Q: Which surface of the target does this minibinder cover?

A: It covers a largely helical patch near the N-terminus of [ribosomal protein bS18]-alanine N-acetyltransferase from Propionibacteriaceae, where acidic and hydrophobic side chains lie close together. All structures here are models, and every effect on binding is computed from them rather than measured.

Q: The target sequence is: MSVPELDRARPDDLELVMELEEASFDPREQWSEGAWAEELHGHDRRVWVARSGAGEVLGVVSCRVVGDTADLHRVVVDSSVRRQGIGTALLTHALAGCRAAGARRMLLEVRADNAAALSVYRRLGFSEVDRRPGYYGRGSDAVVMRRRLEDDDD

The starting binder is: NHEKYKKKLQEQIEIFKKIIEKLKKIKEKKDTEEVNDILASAEGAYNRRKEAYDKYKDDPKIFKKKFKKLDRSYNFLKFVFTEAIEEFLAQ

Predicted starting complex, target first:
């Protein structure tokens, strides 16, 4: 497999991102095409894709930057290329891109029982700053994590 | 039916072809990163539709499935590319 290329998403990537979304999540967890279109067209959004050499979208990351705060909205990686560092590469790229856009911190929300994702975010410099009981339903809490981007300045 | 879907996809292909032609004329006068990014995106939308048409025009079940997914995003893409062209010409 060729080394994936990381690019700023373009409007027509909507079609490929929706294919990735539909292959990655159960229907009730899927973002709608309208939701992804808003991410791709919104001027306060930063969306990057990882592409194969054949032009397929292997992963996508979307962030919103308002003022000095970035919010990580969604990260999706094709199951066929998991554990090849693509998710980490996308997240690292997003951290740098949001910093360049003026963000001084990034926030995210993740299921408290998602030990794998929590481990990845901690290795990337995120730390827990809040919990939201029942955010995902009864007995399903969210953890709010934050990474300061100021540490990357120099 | 299949002939209706083929005609509709051909119409979409022609619209994106015209958008690409306009963007290429803009590029001749303003060769900027922004223009090039929108042009590449319009070419992507065109190419995916052209490929679906050429590859599946003789397979009605697959063609309908591919067309439905492409049609879902058509109005959004047409809007975004047209808006970008208007902005480029106003500059």

How do they meet?

A: The binder's second helix lies along target Arg10, Asp12, Glu15 and Leu16. Its third reaches target Pro11, Leu14, Ala37 and His41, along with nearby acidic residues. Each variant is compared with the baseline, the best design so far.

Q: What happens with A40S in helix 2 and F76L in helix 3?

A: The pair is predicted to be very harmful. Binder Ala40 originally rests against target Arg10, and Phe76 against target Leu14, Ala37 and His41. The variant has no reliable docking arrangement. Leucine may cover too little of that patch, but the serine could also be responsible.

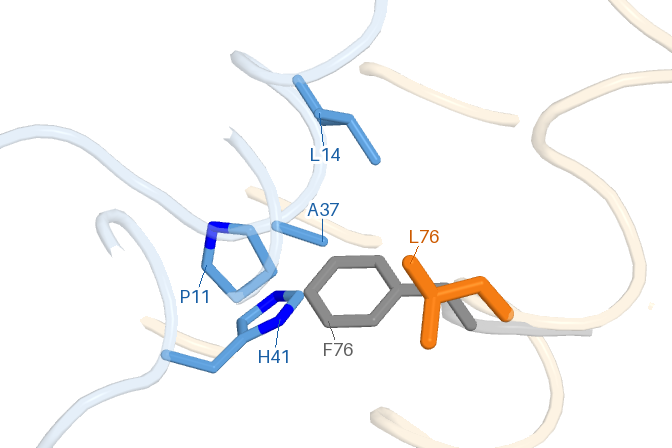
F76L is shown near target Pro11, Leu14, Ala37 and His41, with the old side chain gray, the new one orange and target residues blue. Dashes in these pictures mark polar contacts in a single prediction; the text goes by what most predictions agree on, which may be fewer bonds.

Q: And S41D with R72D?

A: These are also predicted to be severely harmful, leaving the placement uncertain. Binder Ser41 normally hydrogen-bonds to target Asp12, while Arg72 forms salt bridges with target Glu22 and Glu33. Both changes put negative charge beside negative charge, so repulsion is plausible at either site.

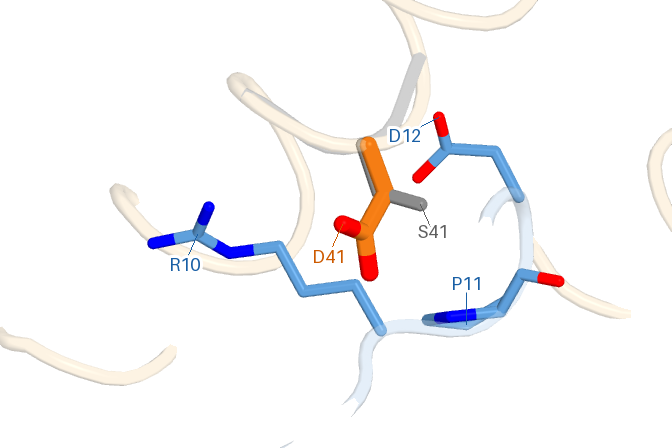
S41D is overlaid on the earlier pose, near target Arg10, Pro11 and Asp12.

Q: What about N1M, at the binder's N-terminus?

A: The prediction is strongly harmful. Binder Asn1 has no stable contact with the target, so the contacts cannot explain why the variant lacks a dependable pose.

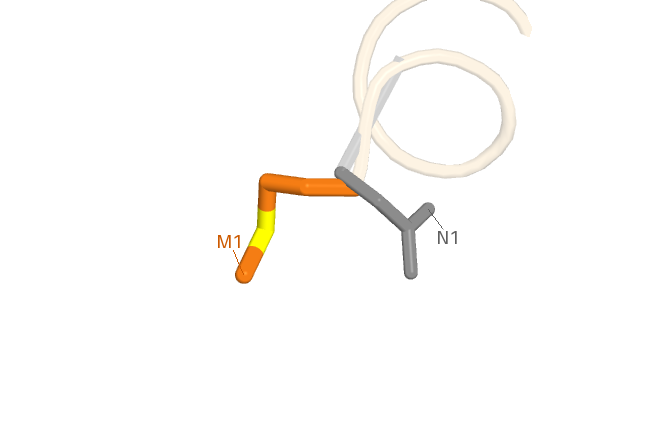
N1M is overlaid on the earlier pose, with no target residue near enough to draw.

Q: How does A45R in helix 2 fare?

A: It is predicted to be very harmful. Binder Ala45 only grazes target Asp12, and with arginine the model finds no convincing fit. A positive charge might seem suitable here, but the long side chain may have too little room.

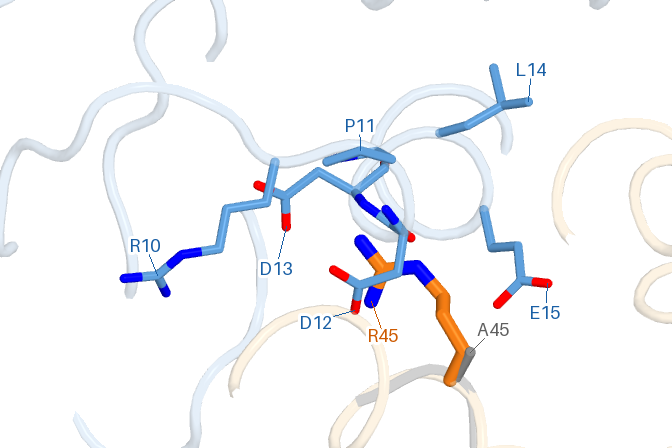
A45R is superimposed on the earlier pose, beside target residues Arg10 through Glu15.

Q: What does R72A do in helix 3?

A: This change is predicted to be harmful. The salt bridges to target Glu22 and Glu33 disappear, and alanine just brushes Glu33. The backbone of binder Ser73 gains a hydrogen bond to Glu33, apparently too little to compensate.

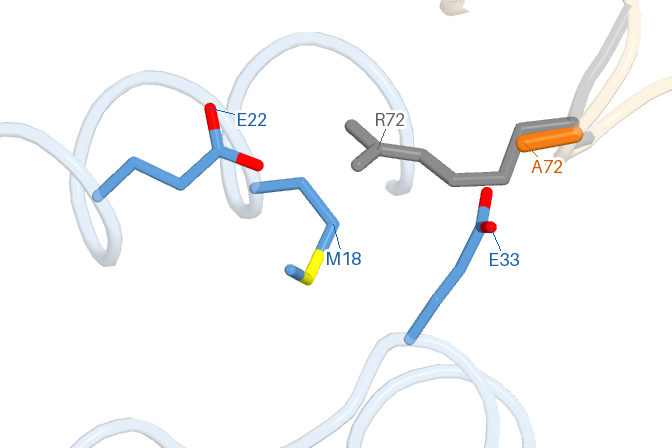
R72A is shown with target Met18, Glu22 and Glu33.

Q: And R72L together with E83D?

A: Predictions class them as very harmful, with no trustworthy pose. Leucine cannot reproduce the salt bridges of binder Arg72, and the shorter aspartate may miss the hydrogen bond that binder Glu83 makes to target His41. Their effects cannot be separated.

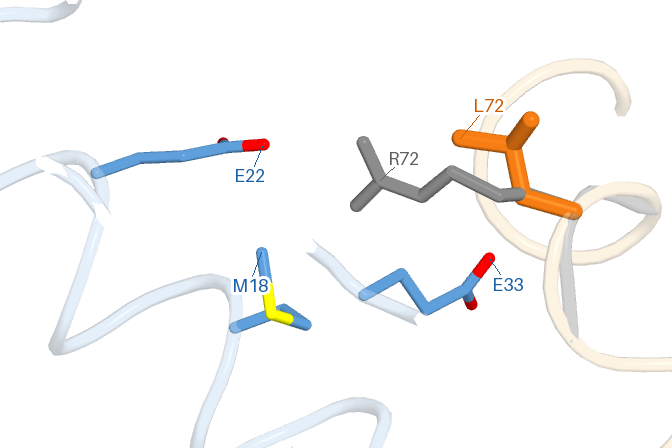
R72L appears beside target Met18, Glu22 and Glu33.

Q: What about R72M alone?

A: Methionine is predicted to be highly harmful, and the binding arrangement becomes uncertain. It retains much of arginine's length but has no charge, suggesting that reach alone does not satisfy target Glu22 and Glu33.

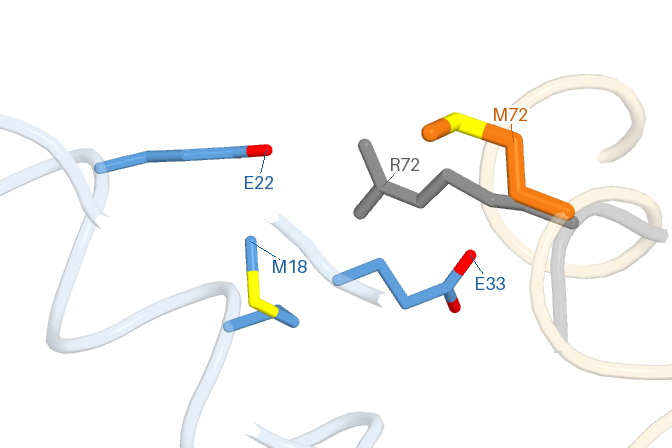
R72M is drawn with target Met18, Glu22 and Glu33.

Q: How about K69E, one turn earlier in that helix?

A: A large harmful effect is predicted. Binder Lys69 makes only glancing contact with target Glu22, yet the variant cannot be placed reliably. Charges act at a distance, so glutamate may be repelled by this acidic surface.

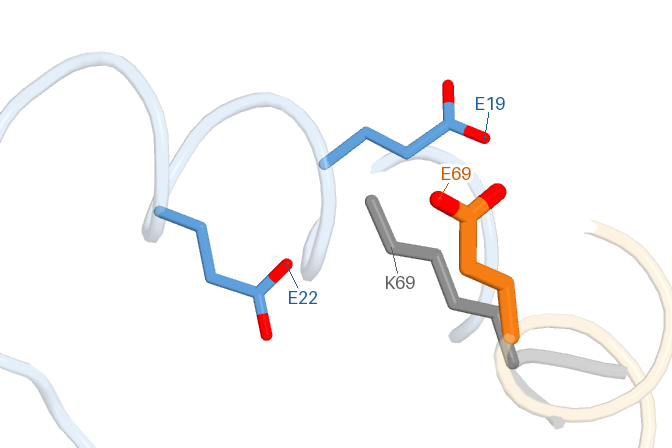
K69E is laid over the earlier pose, near target Glu19 and Glu22.

Q: What comes of F76R and F79H, both in helix 3?

A: Together they are predicted to be very harmful, and no clear pose emerges. Binder Phe79 only skims target His41, whereas Phe76 sits against Leu14, Ala37 and His41. Burying arginine's charge there could be costly, though this variant does not isolate that change.

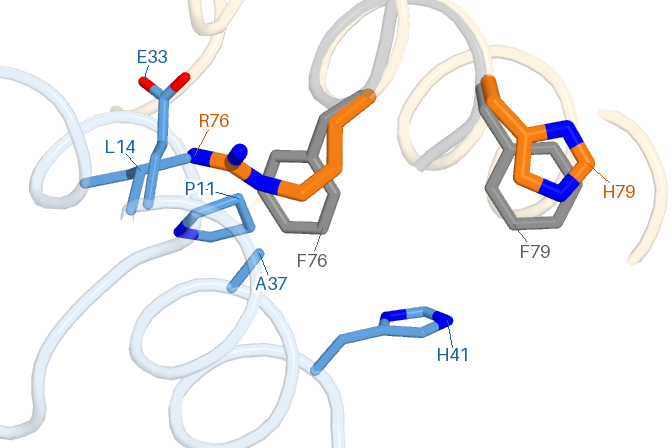
F76R and F79H are overlaid on the earlier pose, with target Pro11, Leu14, Glu33, Ala37 and His41.

Q: And F76W?

A: Tryptophan is predicted to be helpful. It keeps the phenylalanine's contacts with target Leu14, Ala37 and His41 and extends to Pro11. The broader aromatic surface probably fills this mostly hydrophobic patch more completely. This variant becomes the baseline.

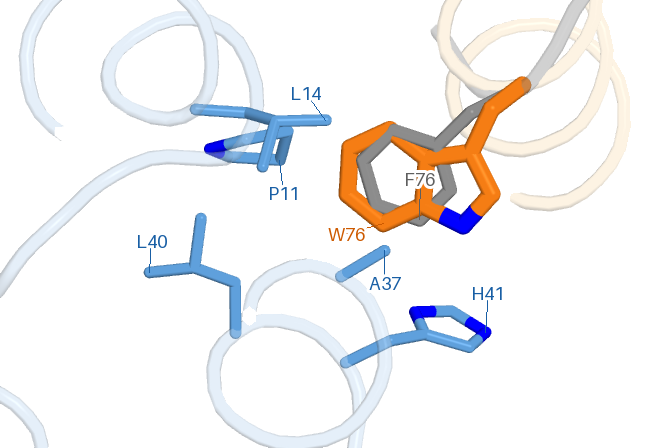
F76W is shown among target Pro11, Leu14, Ala37, Leu40 and His41.

Q: What does F81W do, further along helix 3?

A: Here the predicted effect is harmful. Binder Phe81 rests on target Pro11, whereas tryptophan lies against Asp12 and hydrogen-bonds to it. Binder Trp76 also gains a hydrogen bond to Pro11's backbone. However, binder Ser41, Leu77 and Val80 lose their packing against target Arg10, Pro11 and His41, respectively. The larger ring seems to disturb the surrounding fit.

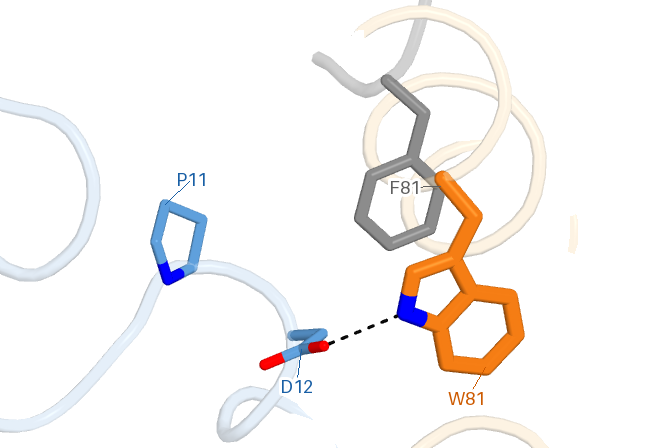
F81W appears next to target Pro11 and Asp12.

Q: How does R72K fare?

A: Despite keeping the charge, it is predicted to be very harmful, with no dependable docking. Arginine's longer side chain and broad guanidinium group may engage target Glu22 and Glu33 together in a way that lysine cannot.

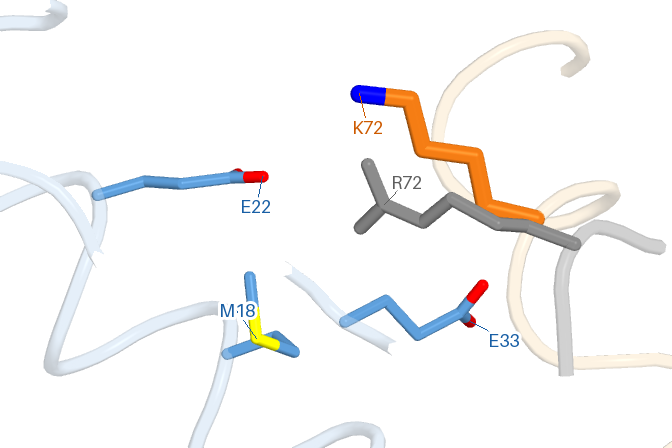
R72K is shown facing target Met18, Glu22 and Glu33.

Q: What about R48M in helix 2?

A: The models predict a strongly harmful change. In this baseline, binder Arg48 lies against target Glu15 and Leu16 and forms a salt bridge with Glu15. Methionine could supply nonpolar contact but cannot pair charges, which may explain why its pose is unresolved.

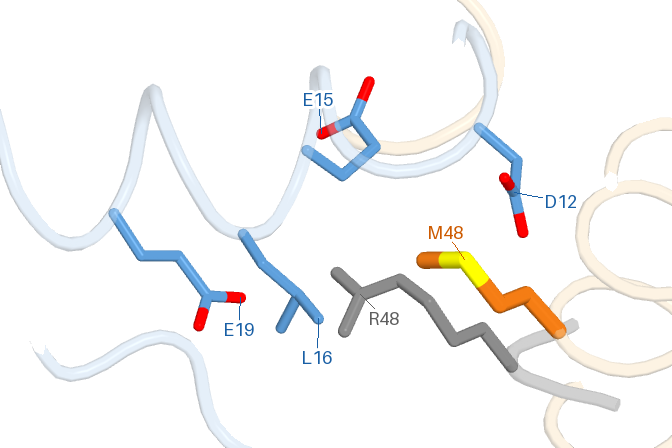
R48M is drawn near target Asp12, Glu15, Leu16 and Glu19.

Q: And I38M, also in helix 2?

A: This one is predicted to be helpful, and it joins F76W in the baseline. Binder Ile38 has no persistent target contact, while methionine lightly touches Pro11 and binder Phe81 loses its packing there. The flexible side chain may adjust the local fit, but the contacts do not clearly explain the gain.

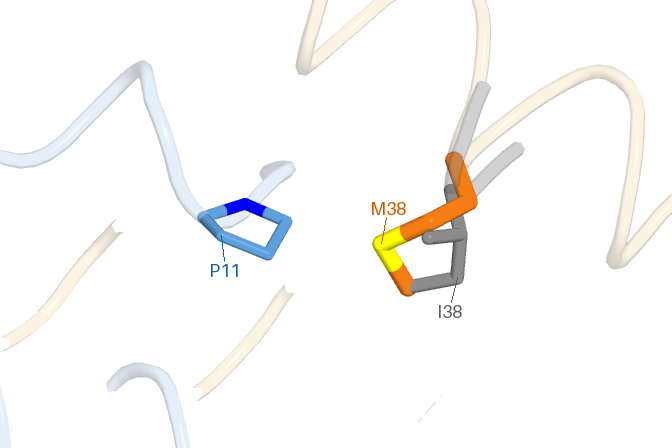
I38M is shown beside target Pro11.

Q: What happens with K64A and F79K in helix 3?

A: The combination is predicted to be helpful, and both changes are carried forward. Neither binder position holds a steady target contact before or after. An effect on helix stability or charge distribution is possible, but neither change can be credited individually.

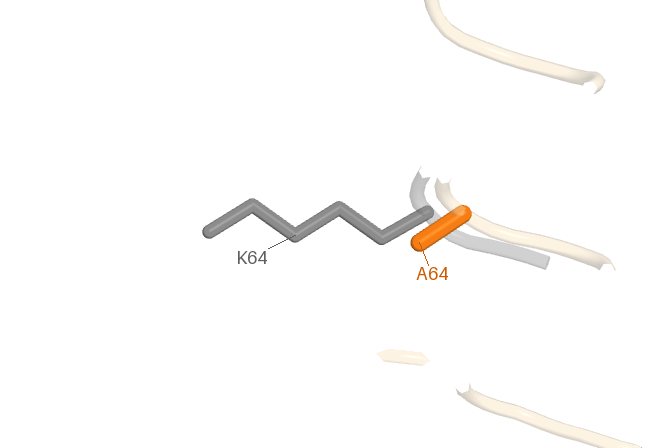
K64A is shown with no target residue close enough to draw.

Q: How about R48T with R72F?

A: That pairing is predicted to be extremely harmful, and the binder has no credible placement. The changes remove the salt bridges from binder Arg48 to target Asp12 and Glu15, and from Arg72 to Glu22 and Glu33. Either loss could contribute, in line with the single changes at these positions.

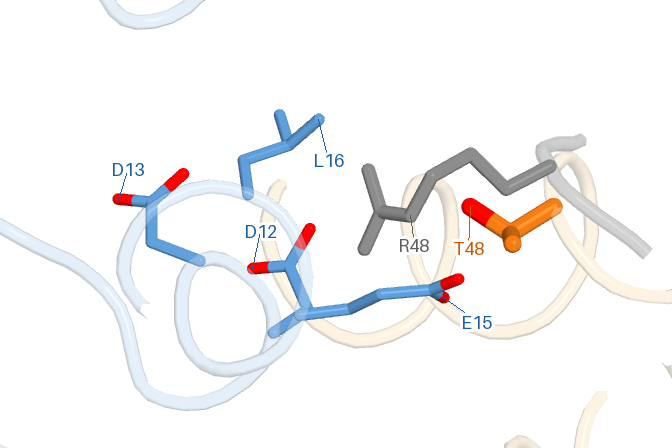
R48T is drawn with target Asp12, Asp13, Glu15 and Leu16.

Q: What does S73Y do in helix 3?

A: Tyrosine is predicted to be harmful. Binder Ser73 hydrogen-bonds to target Glu15, while tyrosine loses that bond and spreads against Leu14, Glu15, Met18 and Glu33. The added packing apparently does not make up for a small, well-placed hydroxyl.

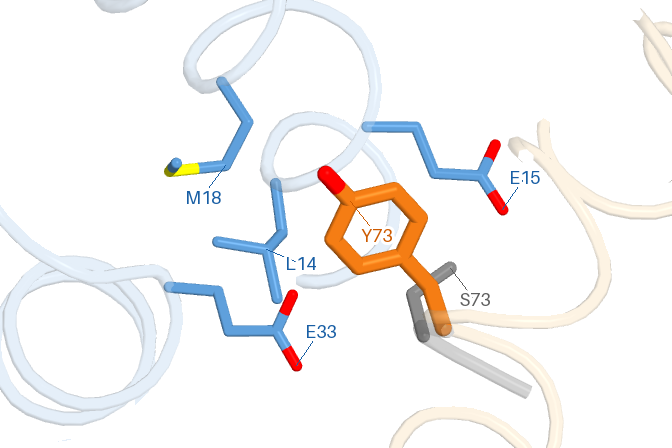
S73Y is shown among target Leu14, Glu15, Met18 and Glu33.

Q: Which design is best overall?

A: The one carrying I38M, K64A, F76W and F79K is predicted to bind far better than the start, with a confidently modelled interface. Its sequence is: NHEKYKKKLQEQIEIFKKIIEKLKKIKEKKDTEEVNDMLASAEGAYNRRKEAYDKYKDDPKIFAKKFKKLDRSYNWLKKVFTEAIEEFLAQ

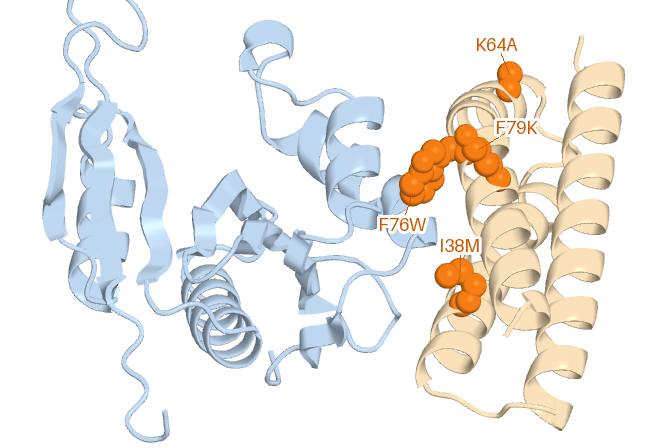
The final complex has the target in pale blue, the binder in pale orange and the changed side chains as orange spheres.

Q: What does this target want from a binder?

A: The predictions favor arginine at binder position 48, facing target Asp12 and Glu15, and at 72, facing Glu22 and Glu33. They favor a broad aromatic side chain, Trp76, over target Pro11, Leu14, Ala37 and His41, and a small hydrogen-bonding one, Ser73, beside Glu15.

Around these, binder Ala40 and Ser41 meet target Arg10, Ser41 bonds to Asp12, Arg49 pairs with Glu15, and hydrophobic Leu77 and Val80 cover Pro11, though none of these is tested alone. Met38 and the Ala64 and Lys79 pair are favored for less obvious reasons.

The predictions argue against replacing Arg48 or Arg72, even with lysine at 72, against adding negative charge near the target's acidic residues, as at binder position 69, and against bulkier side chains at binder positions 45, 73 and 81.